User: The target is a protease propeptide/inhibitor from Saccharomycetales, possibly a single domain of it, and the binder is an 89-residue minibinder.

Target: MSQPSKSSFIFRCKESTGDEELSKLKQDVVGKGGTITHEYTLFKGFAATLPEDSVTALEEHPHIEAVEKDQEVKIQ

Starting design: SLKFSEEEKKIAEKIFEKRFEETMKEIREFLEKHLSEEEIEKVEGMFYEKGEKAVEEILSQGHRGFYTLMRSFMRTLIDIARRAVEKAQ

This is the structural model for those sequences.
């Protein structure tokens, strides 16, 4: 069985999400084997690395608006 | 390196500004159908303040995440505008 690959994801939460709810969500991500790599202020959200097969359950989380895979794309 | 050079920062700032102004035009057109000018100006003021701070944070991420963060930010502004209209109704 191949080892699950980890990718970087950007989690955008609903703007109504409270600080405690955001903290619990981040703890949930860590509990699933993720690592929080950046905490954003431009919107309620964060970046994390975690196994790609673990992210599907998080996409259904009630405070998450979107989860997008974070990739390097060179500008211009 | 994933970080932007100074030249790349200038390019990225132009890309962000163009996308931001396009988004603000769309938001204003939407808001005009539902809100008073006073209400629109308050929302626009908040969004320009957010945009000024957002570009700084987005540029700090360099090549990784630039387009994704910019898109997520613009979608967040649109969501806020929609909720402002819902609250007014």
């Amino acid at each position: 069985m191949s080892q699950p690959s980890k990718s970087s994801f950007i989690f955008r939460c609903k703007e109504s999400t409270g600080d405690e709810e955001l903290s619990k969500l981040k703890q949930d991500v860590v509990g699933k084997g993720g690592t929080i790599t950046h905490e954003y202020t431009l919107f309620k959200g964060f970046a994390a690395t975690l196994p790609e097969d673990s992210v599907t359950a998080l996409e259904e989380h009630p405070h998450i608006e979107a989860v997008e895979k974070d990739q390097e794309v060179k500008i211009q | 390196s994933l970080k932007f050079s100074e030249e790349e920062k200038k390019i990225a700032e132009k890309i962000f500004e163009k996308r931001f102004e396009e988004t603000m035009k769309e938001i204003r057109e939407f808001l005009e159908k539902h809100l008073s000018e006073e209400e629109i100006e308050k929302v626009e003021g908040m969004f320009y303040e957010k945009g000024e701070k957002a570009v700084e944070e987005i540029l700090s991420q360099g090549h990784r995440g630039f387009y994704t963060l910019m898109r997520s930010f613009m979608r967040t502004l649109i969501d806020i505008a929609r909720r402002a209209v819902e609250k007014a109704q």

How does the design sit?

Reply: Structures and binding effects here are computed, not measured, with a model scoring each interface. The binder's helix 3 lies across the target's I10, F43 and E68, with salt bridges to its R12 and E68. Helix 2 meets the target's loop from Y40 to L42, while the binder's F4, I11 and F66 gather around the target's I75.

User: With that design as the incumbent, what about mutating A to I at position 54, S to L at position 72, F to Q at position 73 and D to L at position 79?

Reply: The original A54 and F73 rest on the target's L42, S72 meets its F43, and D79 pairs with its R12. The variant scores below the incumbent and has no reliable pose. Giving up a nonpolar contact and a charge pair may hurt, but no mutation is isolated.

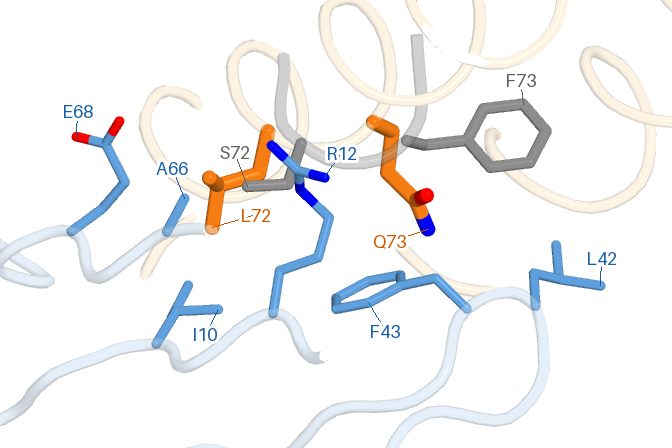
S to L at position 72 and F to Q at position 73 near the target's L42 and F43, with old side chains gray, new ones orange and target residues blue. Throughout, dashed lines are the polar contacts of just the one model drawn; the discussion ignores those that don't recur across predictions.

User: Take E to Y at position 57, T to W at position 68, L to W at position 69 and R to Y at position 71.

Reply: E57 hydrogen-bonds to the target's T41 and L42, T68 and L69 cover its I10, and R71 pairs with its E68. The calculation strongly disfavors this set, and the placement becomes uncertain. Four large aromatics plausibly crowd the interface while removing polar anchors.

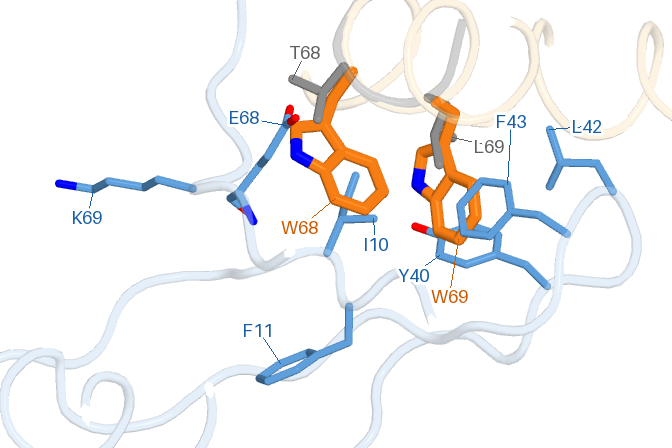
T to W at position 68 and L to W at position 69, overlaid on the incumbent's pose by the target's I10, Y40 and F43.

User: And I to M at position 15, I to G at position 58, I to V at position 80 and R to F at position 83?

Reply: I58 lies against the target's L42 and I80 against its E15. I15 only grazes the target's I75, and R83 its K14, E15 and E65. Predicted binding is greatly impaired, with no dependable pose. Glycine could remove packing and loosen helix 2, though the other mutations may contribute.

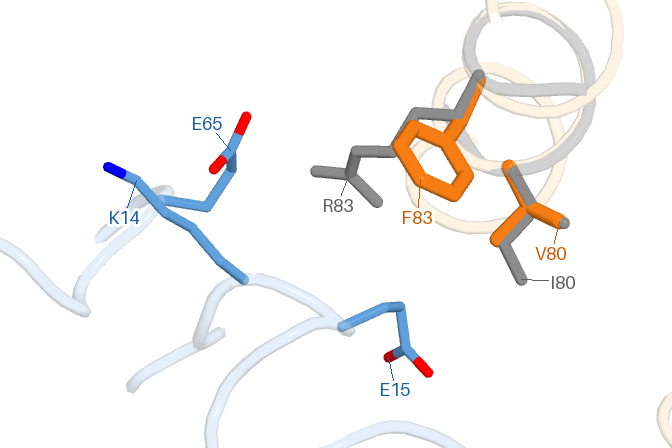
R to F at position 83 and I to V at position 80, overlaid on the incumbent's pose near the target's K14, E15 and E65.

User: What does E to G at position 8 do?

Reply: E8, in helix 1, just brushes the target's I75. The mutation is disfavored by the calculation, which cannot place the binder reliably. So faint a contact explains little; glycine's weak helix-forming tendency might matter more.

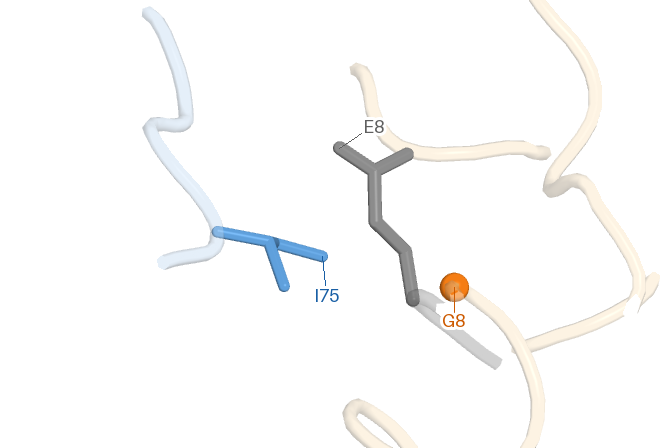
E to G at position 8, near the target's I75.

User: How about E to F at position 57, H to R at position 63, G to N at position 65 and Y to W at position 67?

Reply: E57 holds the target's T41 and L42, H63 touches its E72 and K74, the backbone of G65 bonds to its D70, and Y67 covers its V73. This variant scores far below the incumbent, without a trustworthy pose. Phenylalanine cannot make glutamate's hydrogen bonds, which is one possible cause.

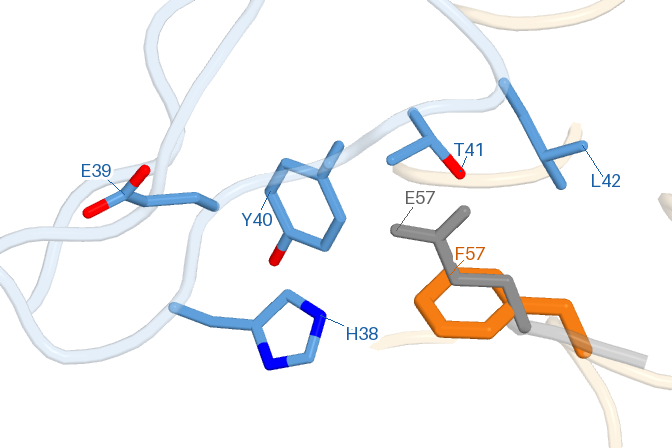
E to F at position 57, by the target's Y40, T41 and L42.

User: What about S to V at position 72?

Reply: S72 sits against the target's F43. Valine is predicted to impair binding. It also reaches the target's I10, R12 and E68, and the binder's T68 picks up the target's D70, so added contacts are no guarantee. A side chain branched so near the backbone may fit this helical site poorly.

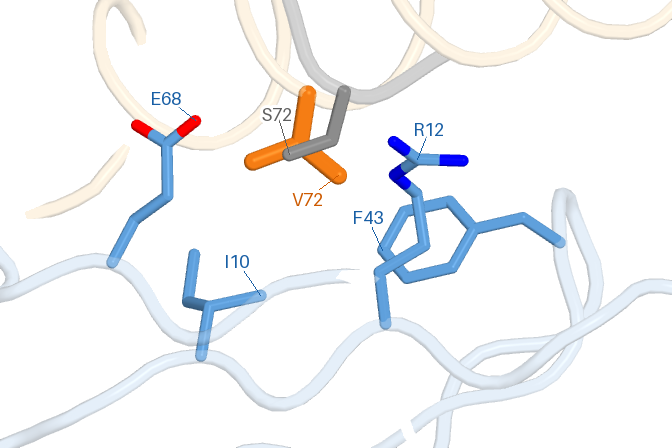
S to V at position 72, among the target's I10, R12, F43 and E68.

User: And H to F at position 63?

Reply: H63 leans on the target's E72 and K74. The calculation disfavors the swap. Phenylalanine keeps K74 but trades E72 for I75, and a wholly nonpolar ring may suit this charged edge less well.

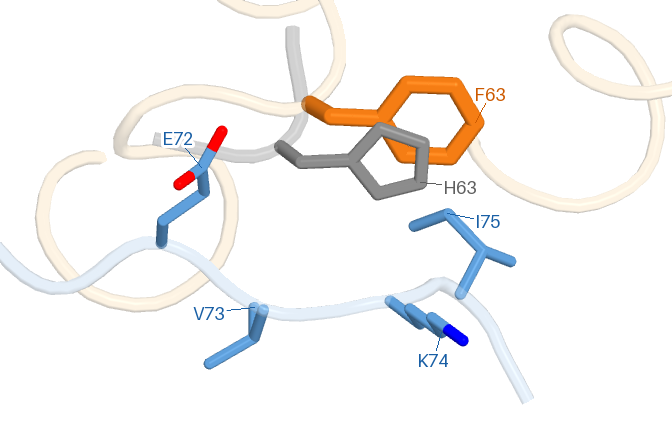
H to F at position 63, alongside the target's E72, K74 and I75.

User: F to Y at position 66?

Reply: F66 presses against the target's I75. The tyrosine variant scores below the incumbent. That contact survives, and the binder's T68 gains contacts with the target's D70 and Q71, so the contacts don't explain the drop. Perhaps the hydroxyl is awkward in a nonpolar cluster.

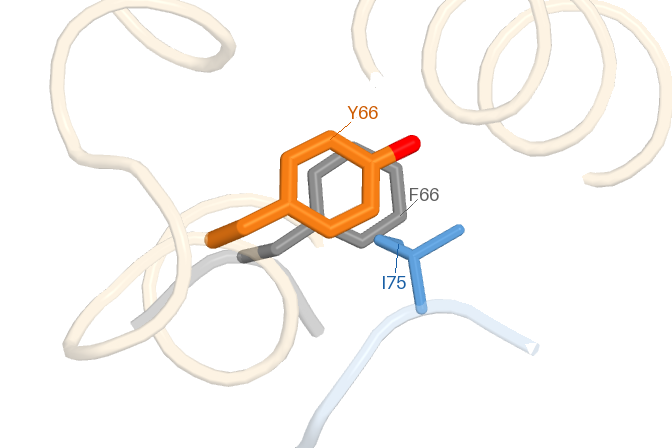
F to Y at position 66, beside the target's I75.

User: What happens with R to Y at position 83?

Reply: R83 skims the target's K14, E15 and E65. The mutation is predicted to impair binding and leaves the pose unresolved. A rigid ring may suit this charged patch less than a flexible chain does.

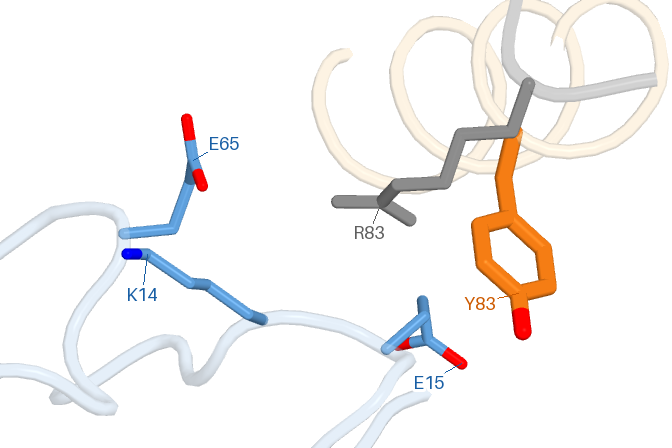
R to Y at position 83, near the target's K14, E15 and E65.

User: And L to A at position 2?

Reply: L2, in the binder's opening loop, hardly meets the target's E72. The variant scores about level with the incumbent, which stays. Alanine makes the same glancing contact, suggesting this side chain contributes little.

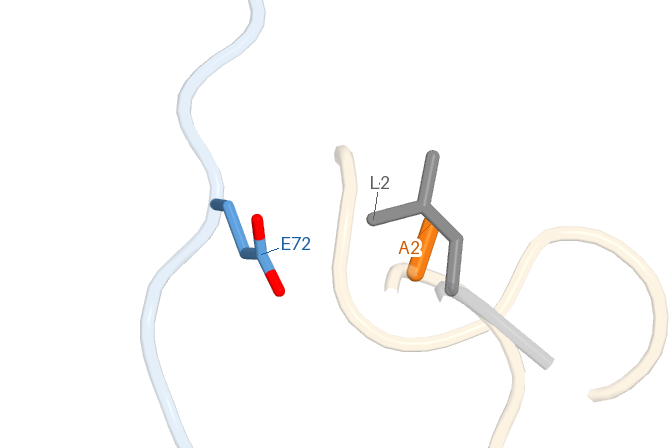
L to A at position 2, near the target's E72.

User: How about T to S at position 76?

Reply: T76 nestles against the target's E15 and F43. Serine is favored by the calculation, and this variant becomes the incumbent. S76 touches the target's R12 instead, while the binder's T68 hydrogen-bonds to the target's D70 and the backbone of its Q71. Dropping a methyl group may let helix 3 settle differently, although similar T68 contacts also appear in disfavored variants.

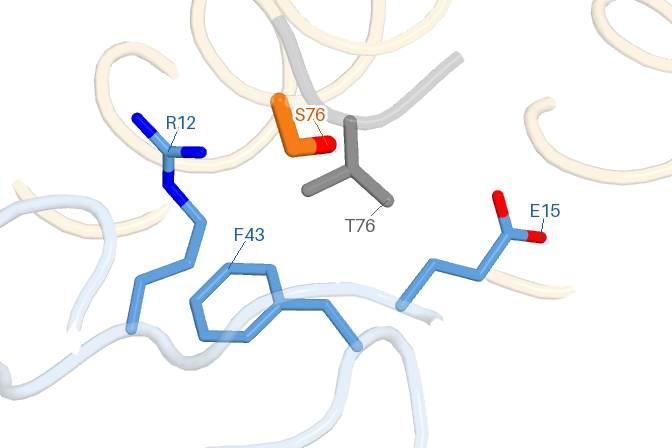
T to S at position 76, with the target's R12, E15 and F43.

User: Take R to H at position 64, G to R at position 65, R to D at position 75 and R to M at position 83.

Reply: In the incumbent, R64 and G65 only graze the target around D70, while R75 and R83 form salt bridges with its E68 and E65. The set is predicted to improve binding, and all four mutations carry forward.

R65 now pairs with the target's D70, lies over its I10 and hydrogen-bonds to its S8 and Y40. H64 touches the target's D70, D75 pairs with its R12, and M83 rests on its E15 and S16. Some contacts go, including the binder's Y67 on the target's V73. Arginine's reach at position 65 is an appealing explanation, but this variant cannot apportion credit.

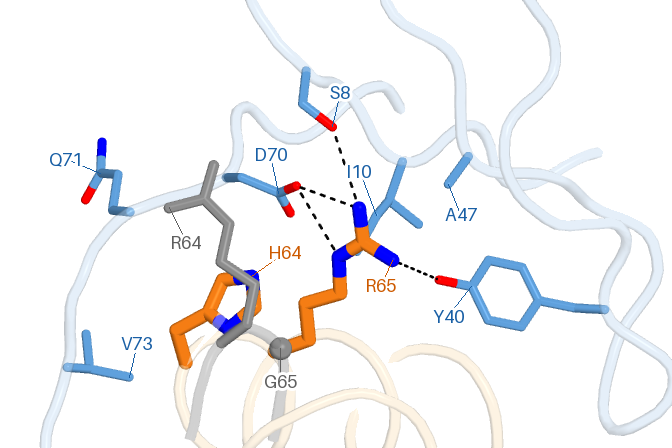
G to R at position 65 and R to H at position 64, near the target's S8, I10, Y40 and D70.

User: What about I to H at position 15, A to L at position 54, H to F at position 63 and F to L at position 73?

Reply: I15 brushes the target's I75 and Q76, A54 and F73 flank its L42, and H63 now touches its I75 and bonds to its V73 backbone. The calculation heavily disfavors the combination. Both leucines still meet L42, but H15 and F63 have no lasting target contact. Position 63 is a suspect, since phenylalanine there is also disfavored alone in the starting design.

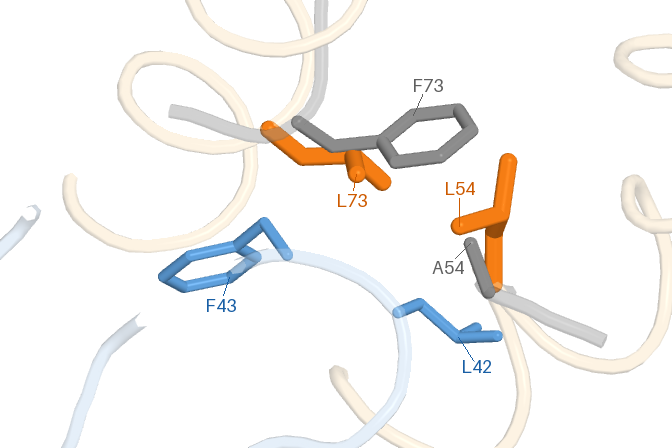
F to L at position 73 and A to L at position 54, by the target's L42 and F43.

User: And S to M at position 72?

Reply: S72 still rests on the target's F43. Methionine scores above the incumbent and is kept. It spreads across the target's I10, R12, F43, A66 and E68, and the salt bridge to R12 passes from the binder's D75 to its D79. A long, unbranched chain probably molds to this hollow as valine cannot, though valine's result comes from the starting background.

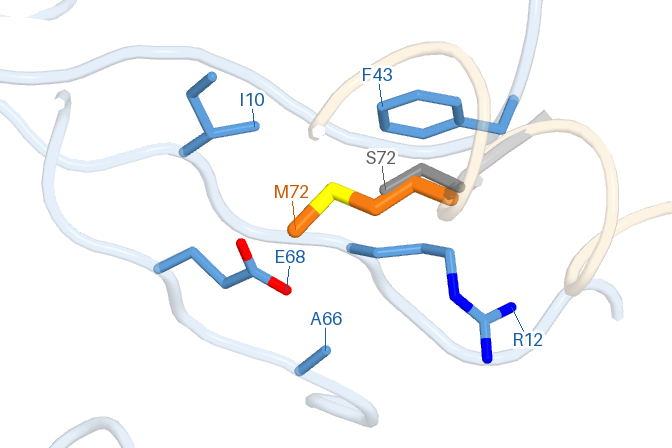
S to M at position 72, among the target's I10, R12, F43, A66 and E68.

User: What of Y to N at position 67, M to A at position 72, D to R at position 75 and M to K at position 83?

Reply: Here Y67 covers the target's V73 and I75, M72 fills the hollow by its F43, D75 grazes its R12, and M83 meets its E15 and S16. Together the mutations are predicted to impair binding sharply. N67 drifts out of contact, A72 keeps only F43, and K83 merely brushes S16. R75 regains the salt bridge to the target's E68, apparently too little to offset the lost packing.

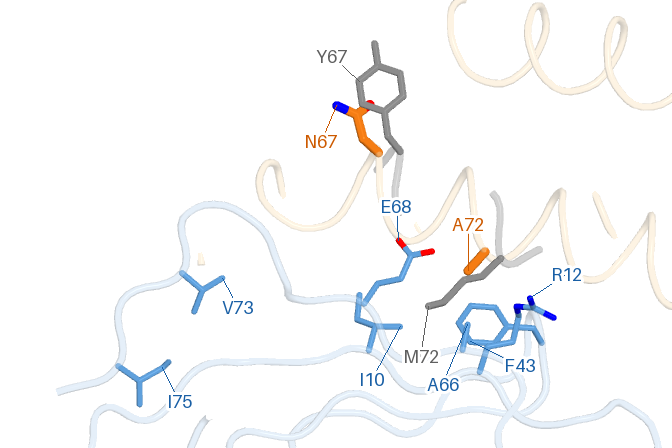
M to A at position 72 and Y to N at position 67, with the target's I10, F43, V73 and I75.

User: F to L at position 73, by itself?

Reply: F73 lies on the target's L42. The calculation sees little difference, so the incumbent keeps F73. Leucine maintains the contact, suggesting that no ring is needed and that the earlier set containing this mutation suffers mainly from its other changes.

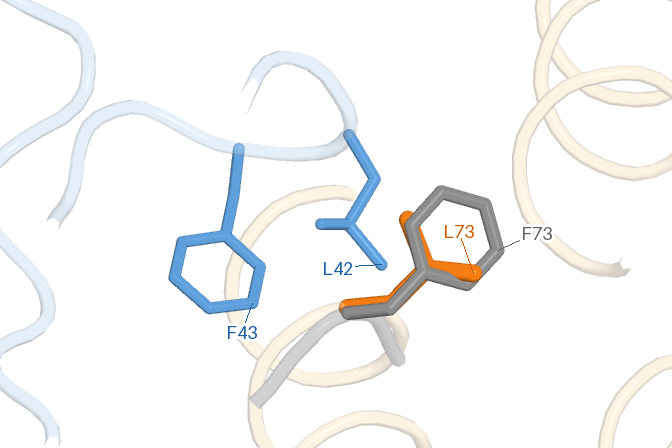
F to L at position 73, beside the target's L42 and F43.

User: And E to S at position 57?

Reply: E57 lies along the target's Y40, T41 and L42, bonding to the T41 side chain and the backbone of T41 and L42. The variant scores far below the incumbent and has no credible pose. Serine is presumably too short to reach those partners. The aromatics in the earlier sets also lack the carboxylate, consistent with its being an anchor.

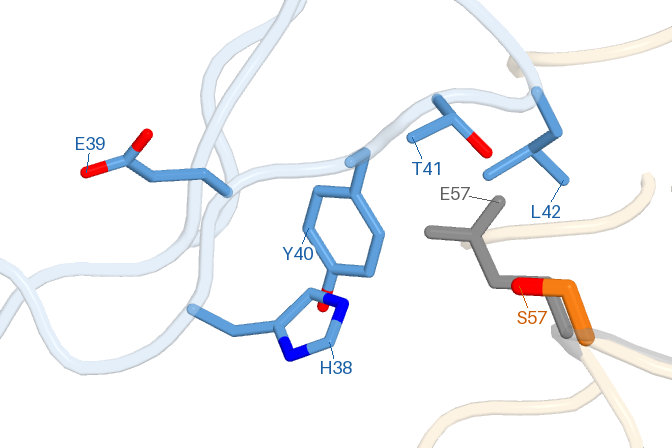
E to S at position 57, overlaid on the incumbent's pose by the target's Y40, T41 and L42.

User: What about R to K at position 65?

Reply: R65 links the target's S8, I10, Y40 and D70. Lysine is disfavored by the calculation. It keeps the D70 salt bridge and I10 contact but loses the hydrogen bonds to S8 and Y40, while the binder's H64 gains one to D70. Charge alone seems insufficient, as arginine's broad tip can serve several partners at once.

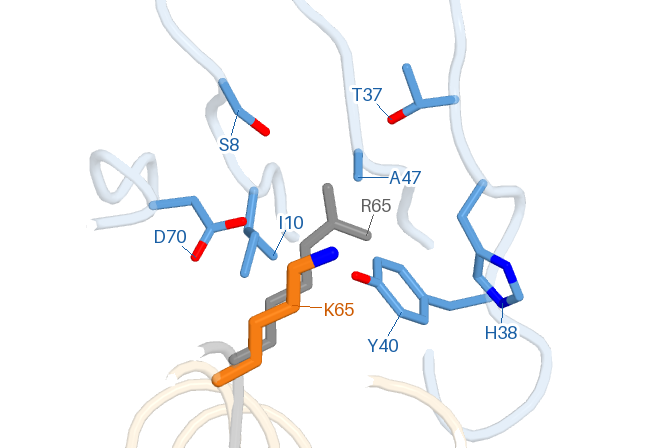
R to K at position 65, among the target's S8, I10, Y40 and D70.

User: Take E to D at position 8, A to I at position 12, F to I at position 66 and F to V at position 73.

Reply: E8 has no stable target contact, A12 grazes the target's I75, F66 rests on that same residue, and F73 on its L42. Predicted binding is severely impaired. D8, I12 and I66 all stay clear of the target, and the binder's M72 loses the target's A66, although V73 meets both L42 and F43. Losing the ring against I75 may matter, as may putting several poor helix formers into helices.

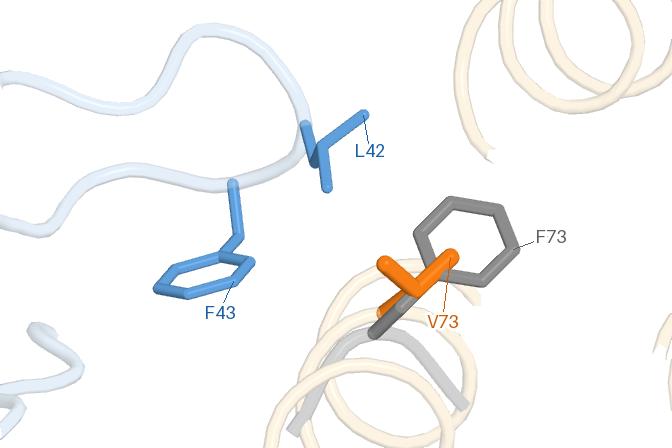
F to V at position 73, beside the target's L42 and F43.

User: Which design comes out best overall?

Reply: The one carrying H64, R65, M72, D75, S76 and M83. It scores far above the start, with a confidently predicted interface.

Final design: SLKFSEEEKKIAEKIFEKRFEETMKEIREFLEKHLSEEEIEKVEGMFYEKGEKAVEEILSQGHHRFYTLMRMFMDSLIDIARMAVEKAQ

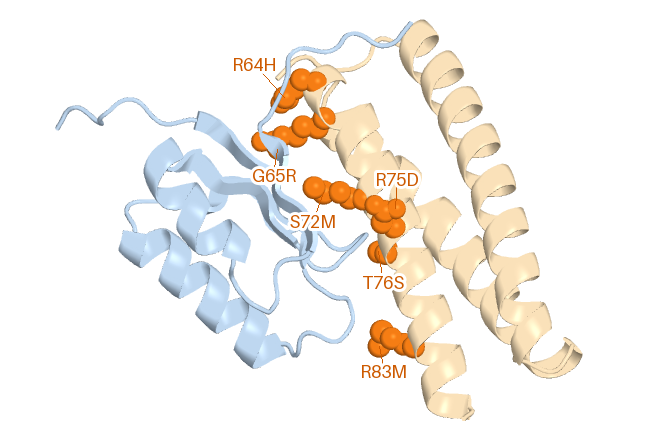
The final complex, with the target pale blue, the binder pale orange and side chains that differ from the start as orange spheres.

User: So what does this target want from a binder?

Reply: The predictions favor glutamate at binder position 57 to grip the target's T41 and L42, arginine at 65 to join its S8, Y40 and D70, and flexible methionine at 72 to fill the space between its I10 and F43. They prefer serine to threonine at 76, and phenylalanine at 66 against the target's I75.

In the modelled interface, the binder's A54, I58 and F73 surround the target's L42, with leucine tolerated at 73. The binder's T68 and L69 cover the target's I10, and Y67 covers its V73 and I75, while R71 and D79 pair with its E68 and R12. Evidence for most of these supporting positions, and for H64, D75 and M83, comes only from contacts and grouped mutations.

The calculation argues against serine at binder position 57, lysine at 65, valine at 72, phenylalanine at 63, tyrosine at 66 or 83, glycine at 8, and loading the central interface with large aromatics.